User: What surface does this nanobody cover on its target, the glutathione-dependent formaldehyde-activating protein from Tieghemostelium lacteum?

Target: MFEIHFNKHLLQTFKMSTTEDQQKQQLKTYNGSCHCKAITYEAEMDLSQGTGKCNCSICFKSRNWIAFIKDVNQFKLLTGKEMLGNYQFGKKTCTHHFCKACGVRVYLYGNMGNFDFICLNVPTIDNLSQKEFSELTIKCSNGASDDFYNQPEFFSHL

Starting nanobody: QVQLQESGGGLVQPGGSLRLSCAASGSISKFPLLGWYRQDPGKGRELVALIFGFFAIFYAGSVKGRFTISRDNAKNTVYLEMSSLKPEDTAVYYCNAGRSYSPDGGNIFWGQGTQVTVSS

The predicted pose of the binder on its target:
């Protein structure tokens, strides 16, 4: 009965999802770039932890699909620092970095006091196949309604 | 603006369990980053567990498998369930809420901390 099907399914799935979130982190090394290759990077991260999209205006207009890097030392910009464009708004806690030549968003850097982080633009990763991209878990948040914890009603276009 | 108040700390024997709670004075749904940090005397605060919105939950390697962070946005409360506690888990534990955008208010908030002591 509570097996589940949505593939997923009920309460047991959510309990097991919490347990899976506690499983050993599997860091792998990824290399990435903007389209014109002027900006390149290396990142250590565990993409099985999940990826995200959001309907807030900056994420929707930029088509962000992000992976979270909780330790900024896991990210190394290798080339193209001089080609990074910077965009900030509001309290300027986050800097959105894009390539000034080709326009591709590469990552954002955020600072929350004693905590810095990176959100990487997943499509800029070069060492994943299309099949591997298609297998990543993507969750959509309702940032447009200032609610980062619930899926919006309409999300298939994100 | 939000005020965060931790509770649930205390003295416990090794192998024991505690549940920390962080009550927020307002909505936590607008904070994509919710976390627990801890601090030993004389050291900086280190991340213990972090919720990144709907997308991800992260744990420090030293607590993975023993600690669980969770949230109840209807009650504006963040939790840290701690099990299999070890003496090295002794620290002051702090709740934190952060967001990348705030047109009118602050965007990074800390609680005052709650002491956890694990001793035989």
């Amino acid at each position: 009965m509570f097996e589940i099907h949505f593939n997923k399914h009920l309460l047991q799935t959510f309990k097991m999802s919490t347990t899976e979130d506690q499983q050993k982190q599997q860091l792998k090394t990824y290399n990435g770039s903007c389209h014109c290759k002027a900006i390149t990077y290396e990142a250590e991260m565990d993409l099985s932890q999940g990826t995200g999209k959001c309907n807030c205006s900056i994420c929707f207009k930029s088509r962000n699909w992000i992976a979270f890097i909780k330790d900024v030392n896991q990210f190394k910009l290798l080339t193209g620092k001089e080609m990074l464009g910077n965009y900030q708004f509001g309290k300027k806690t986050c800097t959105h970095h894009f390539c000034k030549a080709c326009g591709v968003r590469v990552y954002l850097y955020g600072n929350m006091g004693n905590f810095d982080f990176i959100c990487l633009n997943v499509p800029t990763i070069d060492n994943l196949s299309q099949k591997e991209f298609s297998e990543l878990t993507i969750k959509c948040s309702n940032g447009a309604s200032d609610d980062f914890y619930n899926q919006p009603e309409f999300f298939s276009h994100l | 603006q939000v005020q965060l108040q931790e509770s649930g700390g205390g003295l416990v024997q090794p192998g024991g369990s505690l549940r920390l709670s962080c009550a927020a004075s307002g909505s936590i749904s607008k904070f994509p980053l919710l976390g627990w940090y801890r601090q030993d005397p004389g050291k900086g605060r280190e991340l213990v567990a972090l919720i990144f919105g709907f997308f991800a939950i992260f744990y420090a390697g030293s607590v993975k498998g023993r600690f669980t962070i969770s949230r109840d946005n209807a009650k504006n409360t963040v939790y840290l369930e701690m099990s299999s506690l070890k003496p090295e888990d002794t620290a002051v534990y702090y709740c934190n809420a952060g967001r990348s955008y705030s047109p009118d208010g602050g965007n990074i908030f800390w609680g005052q901390g709650t002491q956890v002591t694990v001793s035989s």

Reply: It covers strands and loops bearing F68, M112, F115 and F117, and reaches a loop containing F148 and Y149. Every structure and outcome here is computed, not measured. Labels like F68 denote target residues, while "positions" are the binder's, both numbered sequentially rather than by an antibody scheme.

User: Is binding preserved, improved or reduced following F to I at position 58? This CDR2 ring rests against Q49, F68 and K70.

Reply: Preserved, as predicted, so the starting design remains the running best. Isoleucine loses Q49 but keeps F68 and K70, suggesting a ring is optional here.

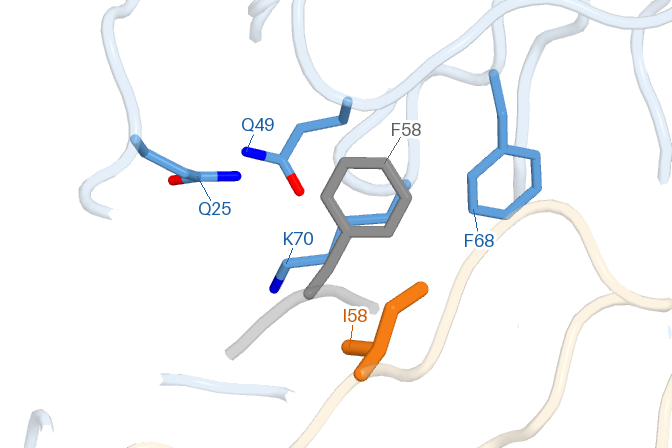
F to I at position 58 near Q49, F68 and K70, with the old side chain gray, the new orange and target residues blue. The close-ups each come from a single predicted structure, whose polar contacts are dashed; the text goes by what most predictions agree on, which may be fewer bonds.

User: Take K to H at position 30 and P to I at 32 (CDR1), with G to P at 53 (CDR2). These touch D146, F148 and, faintly, F148 and Y149, respectively. Does this variant bind less well than the running best?

Reply: Yes, less well in prediction. No reliable pose emerges, so contacts cannot explain why.

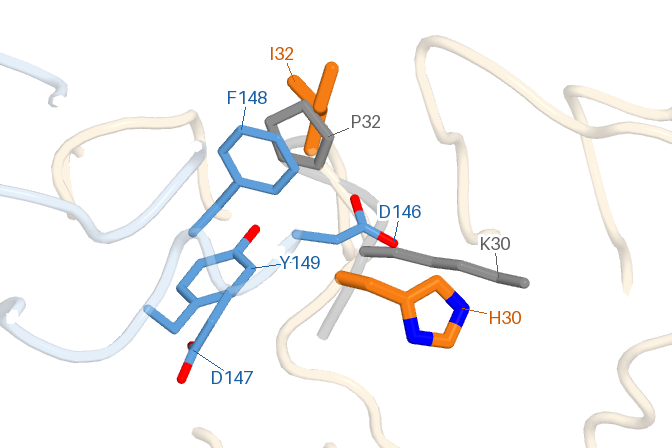
K to H at position 30 and P to I at 32, beside D146, D147 and F148.

User: What's the likely effect of F to M at position 52, against I66 and F68, plus I to F at 108, against M112?

Reply: Likely a loss in binding. The binder shifts, methionine trades I66 for F117, and the new phenylalanine keeps M112. Either change could be responsible.

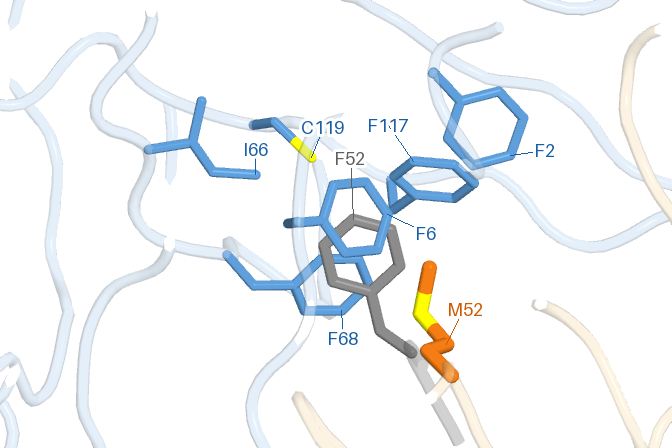
F to M at position 52 among I66, F68 and F117.

User: Might G to E at position 105, a CDR3 residue grazing K91, make a weaker binder?

Reply: Yes, a weaker predicted binder, with no dependable pose. Its charge may be unwelcome near the neighbouring hydrophobic patch, but that is conjecture.

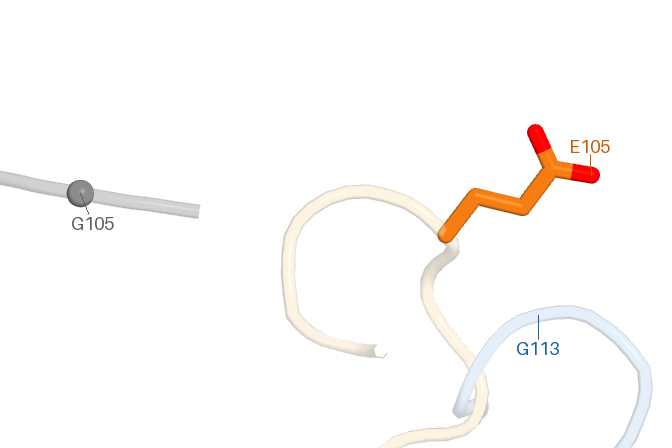
G to E at position 105 near G113, overlaid on the earlier pose.

User: What's your estimate for F to L at position 31, F to G at 52 and Y to P at 59? The first hydrogen-bonds to Y149 through its backbone, the second contacts I66 and F68, the third Q22.

Reply: Binding weakens greatly, by this estimate, and the pose is uncertain. Removing three aromatic rings together leaves the cause open.

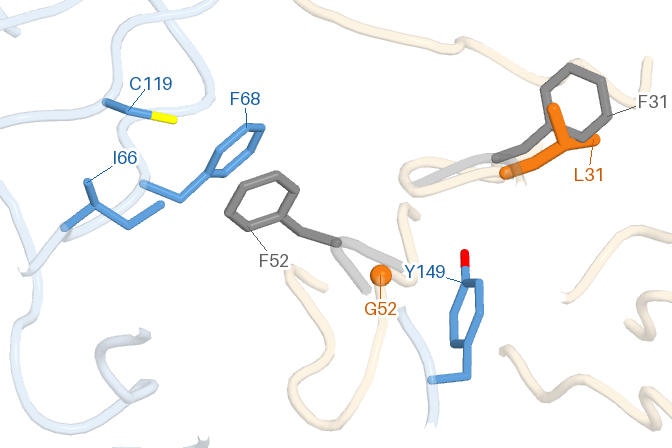
F to G at position 52 and F to L at 31, overlaid on the earlier pose near I66, F68 and Y149.

User: Would G to A at position 53, which only brushes F148 and Y149, outcompete the running best?

Reply: Yes, the prediction suggests so, and it becomes the running best. Alanine nestles against F148. Its methyl group probably fills a small gap and may steady the loop.

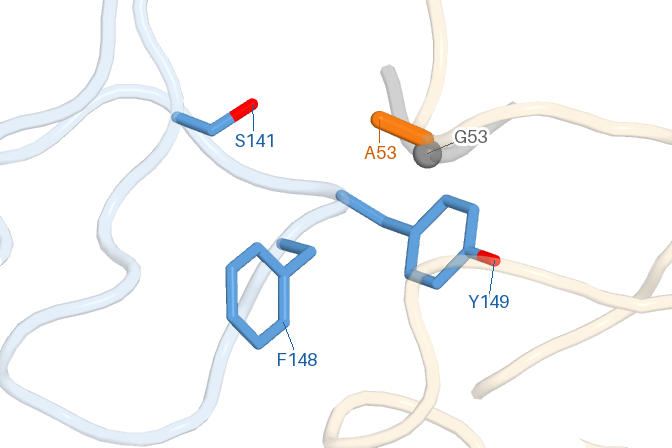
G to A at position 53 beside F148 and Y149.

User: Is binding preserved, improved or reduced following F to L at position 31, backbone-bonded to Y149, with I to L at 108, against M112?

Reply: Sharply reduced, in prediction. Both swaps stay hydrophobic, yet no convincing pose forms to explain the loss.

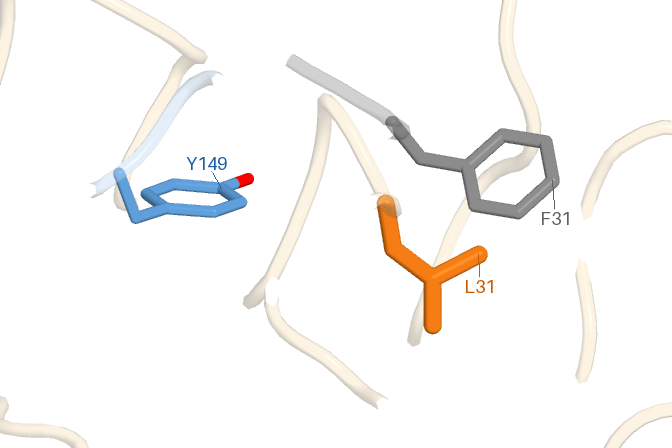
F to L at position 31 near Y149.

User: Consider L to F at position 33, F to W at 58 and G to I at 98. Position 33 contacts M112, F115 and F117, 58 contacts K70, and 98 skims M112. Does this variant bind less well?

Reply: No, it is predicted to bind far better and becomes the running best. In a shifted pose, phenylalanine adds F68, isoleucine meets M112 and F115, and tryptophan keeps K70. Fuller burial of the hydrophobic patch is a plausible reason, though no change is tested alone.

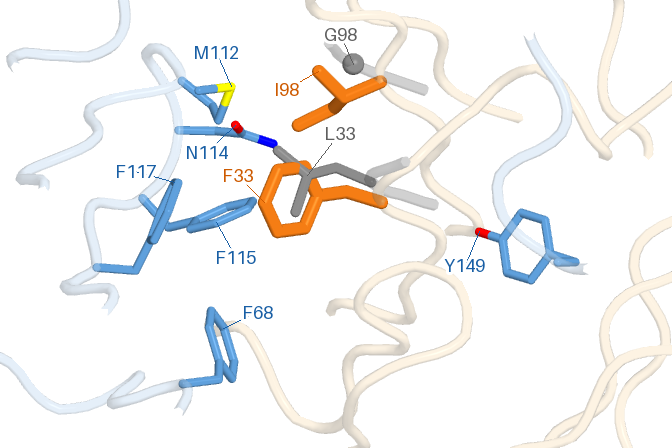
L to F at position 33 and G to I at 98, against F68, M112, F115 and F117.

User: What's the likely effect of F to Y at position 52, F to W at 55 and G to T at 105? Position 52 touches I66, F68 and C119; 55 touches G52, K53, I66, K139 and S141; 105 grazes K91.

Reply: Likely a large loss. Tyrosine retains only F68, tryptophan spreads toward G50 and T51, and threonine finds no lasting partner. The binder moves and loses contacts with F148 and Y149, perhaps because the enlarged rings crowd CDR2.

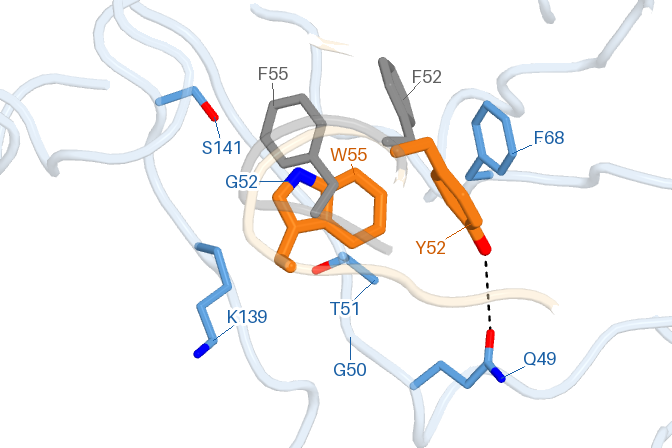
F to W at position 55 and F to Y at 52, near G52, F68 and K139.

User: Would F to Y at position 54 with I to P at 57 make a weaker binder? Position 54 lies against K139, Y149, N150 and Q151 and shares a backbone hydrogen bond with F148; 57 has no stable contact.

Reply: Not weaker, just equivalent in prediction, so the running best stays. Tyrosine bonds to the backbone of Y149 and N150 instead of F148, possibly an even trade. Proline remains unengaged.

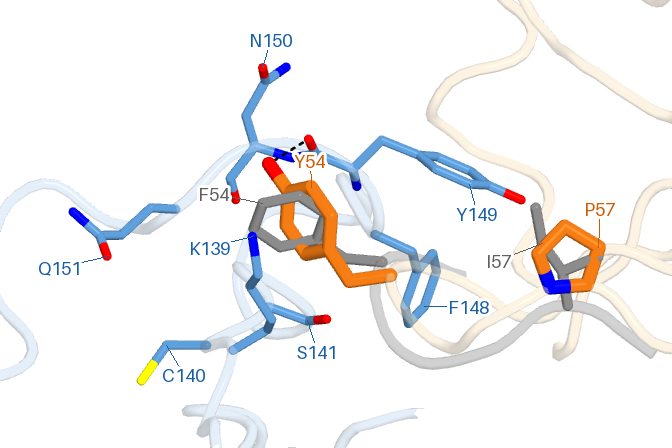
F to Y at position 54 and I to P at 57, with K139, Y149 and N150.

User: What's your estimate for F to L at position 31, backbone-bonded to Y149, with W to F at 58, against K70?

Reply: Binding weakens greatly, by this estimate. Both contacts survive, but the binder shifts and position 54 loses its bond to F148. Every variant with leucine at 31 has fared badly, so the ring there may support CDR1's shape, though that change is never isolated.

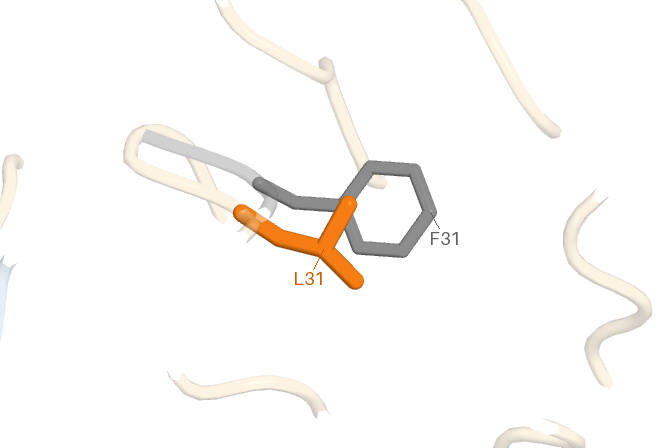
F to L at position 31, with no target residue close enough to draw.

User: Would F to P at position 54 with P to G at 103 outcompete the running best? Position 54 still has its F148 bond and contacts with K139 and Y149 through Q151; 103 has no regular partner.

Reply: Yes, plausibly, by prediction, and it is the new running best. The pose shifts: proline contacts K139 and S141 without the F148 bond, while glycine brushes C56, I58, F89 and C94. Stiffening CDR2 or loosening CDR3 could each help.

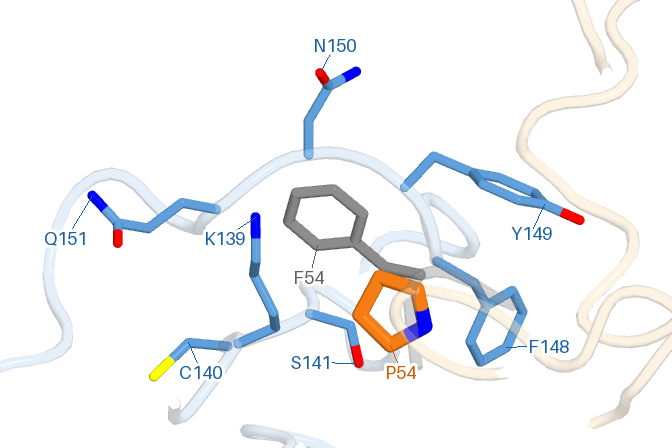
F to P at position 54 near K139, S141 and F148.

User: Is binding preserved, improved or reduced following P to M at position 32, A to Y at 53 and W to Q at 58? Position 32 touches F148, 53 touches F148 and Y149, and 58 touches K70 and hydrogen-bonds to D71.

Reply: Greatly reduced, in prediction. Methionine keeps F148, tyrosine keeps only Y149, and glutamine swaps D71 for F68. The binder shifts, losing hydrogen bonds to Y149 and N114. Tyrosine may overfill alanine's niche, though all three changes could contribute.

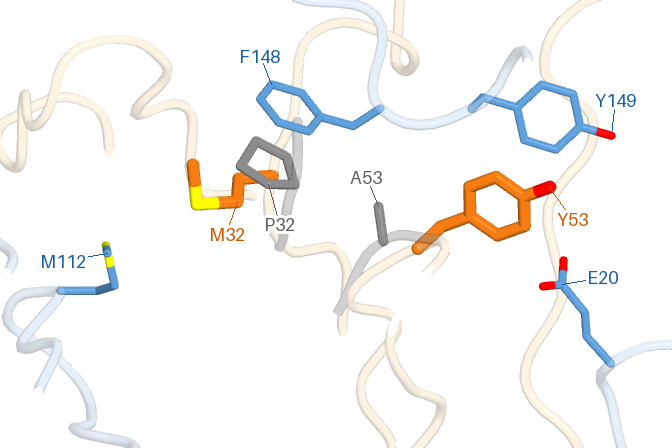
A to Y at position 53 and P to M at 32, beside F148 and Y149.

User: Position 98 sits against M112 and F115. Does an I to F variant there bind less well?

Reply: Yes, less well, as modelled. Phenylalanine keeps only M112, and distant contacts with Q22 disappear. A compact, branched side chain apparently fits better than a flat ring.

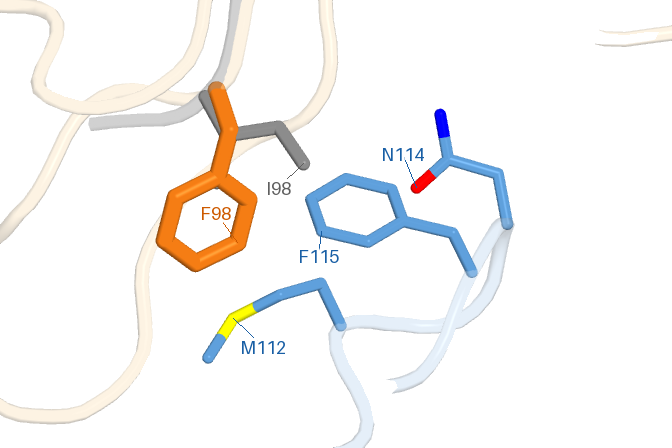
I to F at position 98 near M112 and F115.

User: What's the likely effect of S to T at position 29, L to W at 50 and Y to R at 59? Position 29 touches D147 and backbone-bonds to F148; 50 touches F68, K70 and F115; 59 touches Q22.

Reply: Likely a large loss. Threonine adds Y149 and tryptophan keeps leucine's partners, but arginine loses Q22 and position 58 loses D71. Added bulk at 50 might displace its neighbour, though the cause is unresolved.

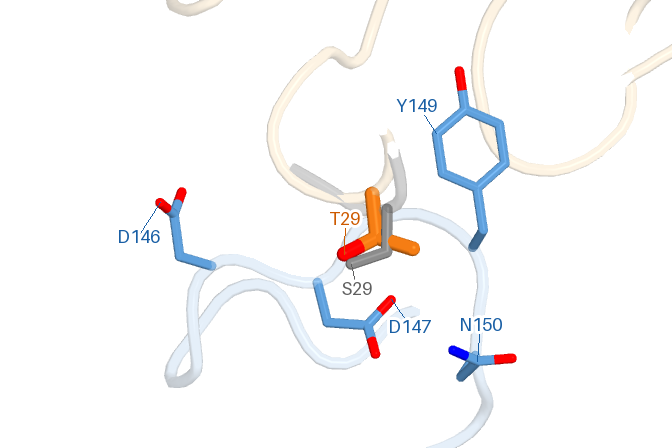
S to T at position 29 near D147 and Y149.

User: Would F to Y at position 55, D to N at 104 and G to L at 105 make a weaker binder? Position 55 covers G50 through G52, I66, F68 and K139; 104 touches F89 and hydrogen-bonds along K91 through C94; 105 backbone-bonds to T93.

Reply: Not weaker, just equivalent in prediction, so nothing carries forward. Tyrosine bonds to K53 and S141, asparagine retains bonds to T93 and C94, and leucine reaches M112, F115 and F117. The shifted pose loses bonds to Y149 and N114, perhaps cancelling those gains.

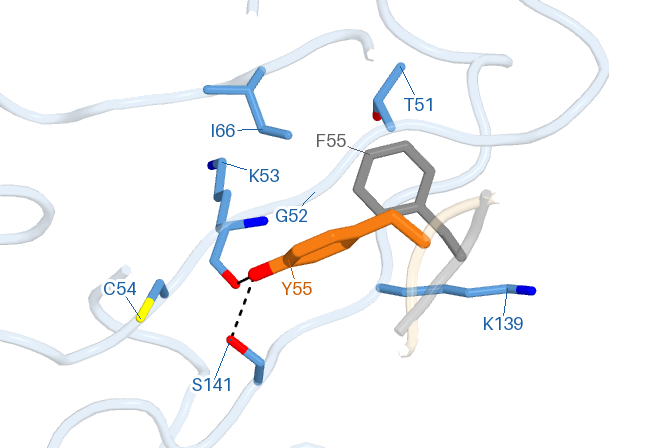
F to Y at position 55 near K53, I66 and S141.

User: Which design comes out best, and what does this target want?

Reply: The best has F at position 33, A at 53, P at 54, W at 58, I at 98 and G at 103. It is predicted to bind far better than the start, with a confidently modelled interface.

Best design: QVQLQESGGGLVQPGGSLRLSCAASGSISKFPFLGWYRQDPGKGRELVALIFAPFAIWYAGSVKGRFTISRDNAKNTVYLEMSSLKPEDTAVYYCNAIRSYSGDGGNIFWGQGTQVTVSS

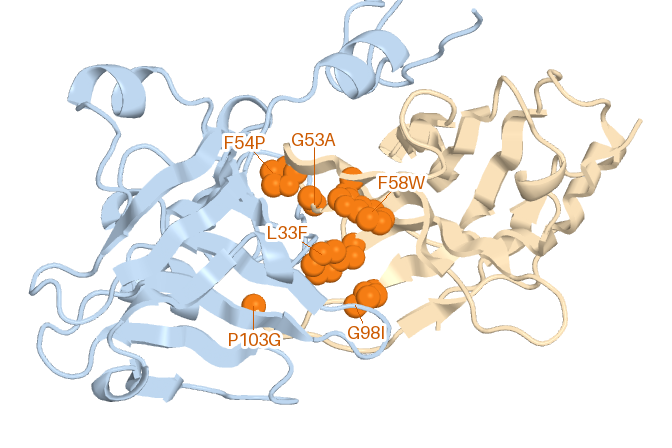
The final complex, target pale blue and binder pale orange, with changed side chains as orange spheres.

The predictions favor a well-fitted hydrophobic core: phenylalanines at positions 33, 52 and 55, leucine at 50 and isoleucine at 98, together covering I66, F68, M112, F115 and F117. They favor alanine at 53 against F148, and proline at 54 paired with glycine at 103. Around the rim, tryptophan at 58 bonds to D71, aspartate at 104 grips K91 through C94, and the backbones of 29 and 31 hold F148 and Y149.

They disfavor phenylalanine at 98 and glutamate at 105. On evidence from combined changes only, they also argue against leucine at 31, replacing the phenylalanine at 52, and bulky rings at 50 or 53.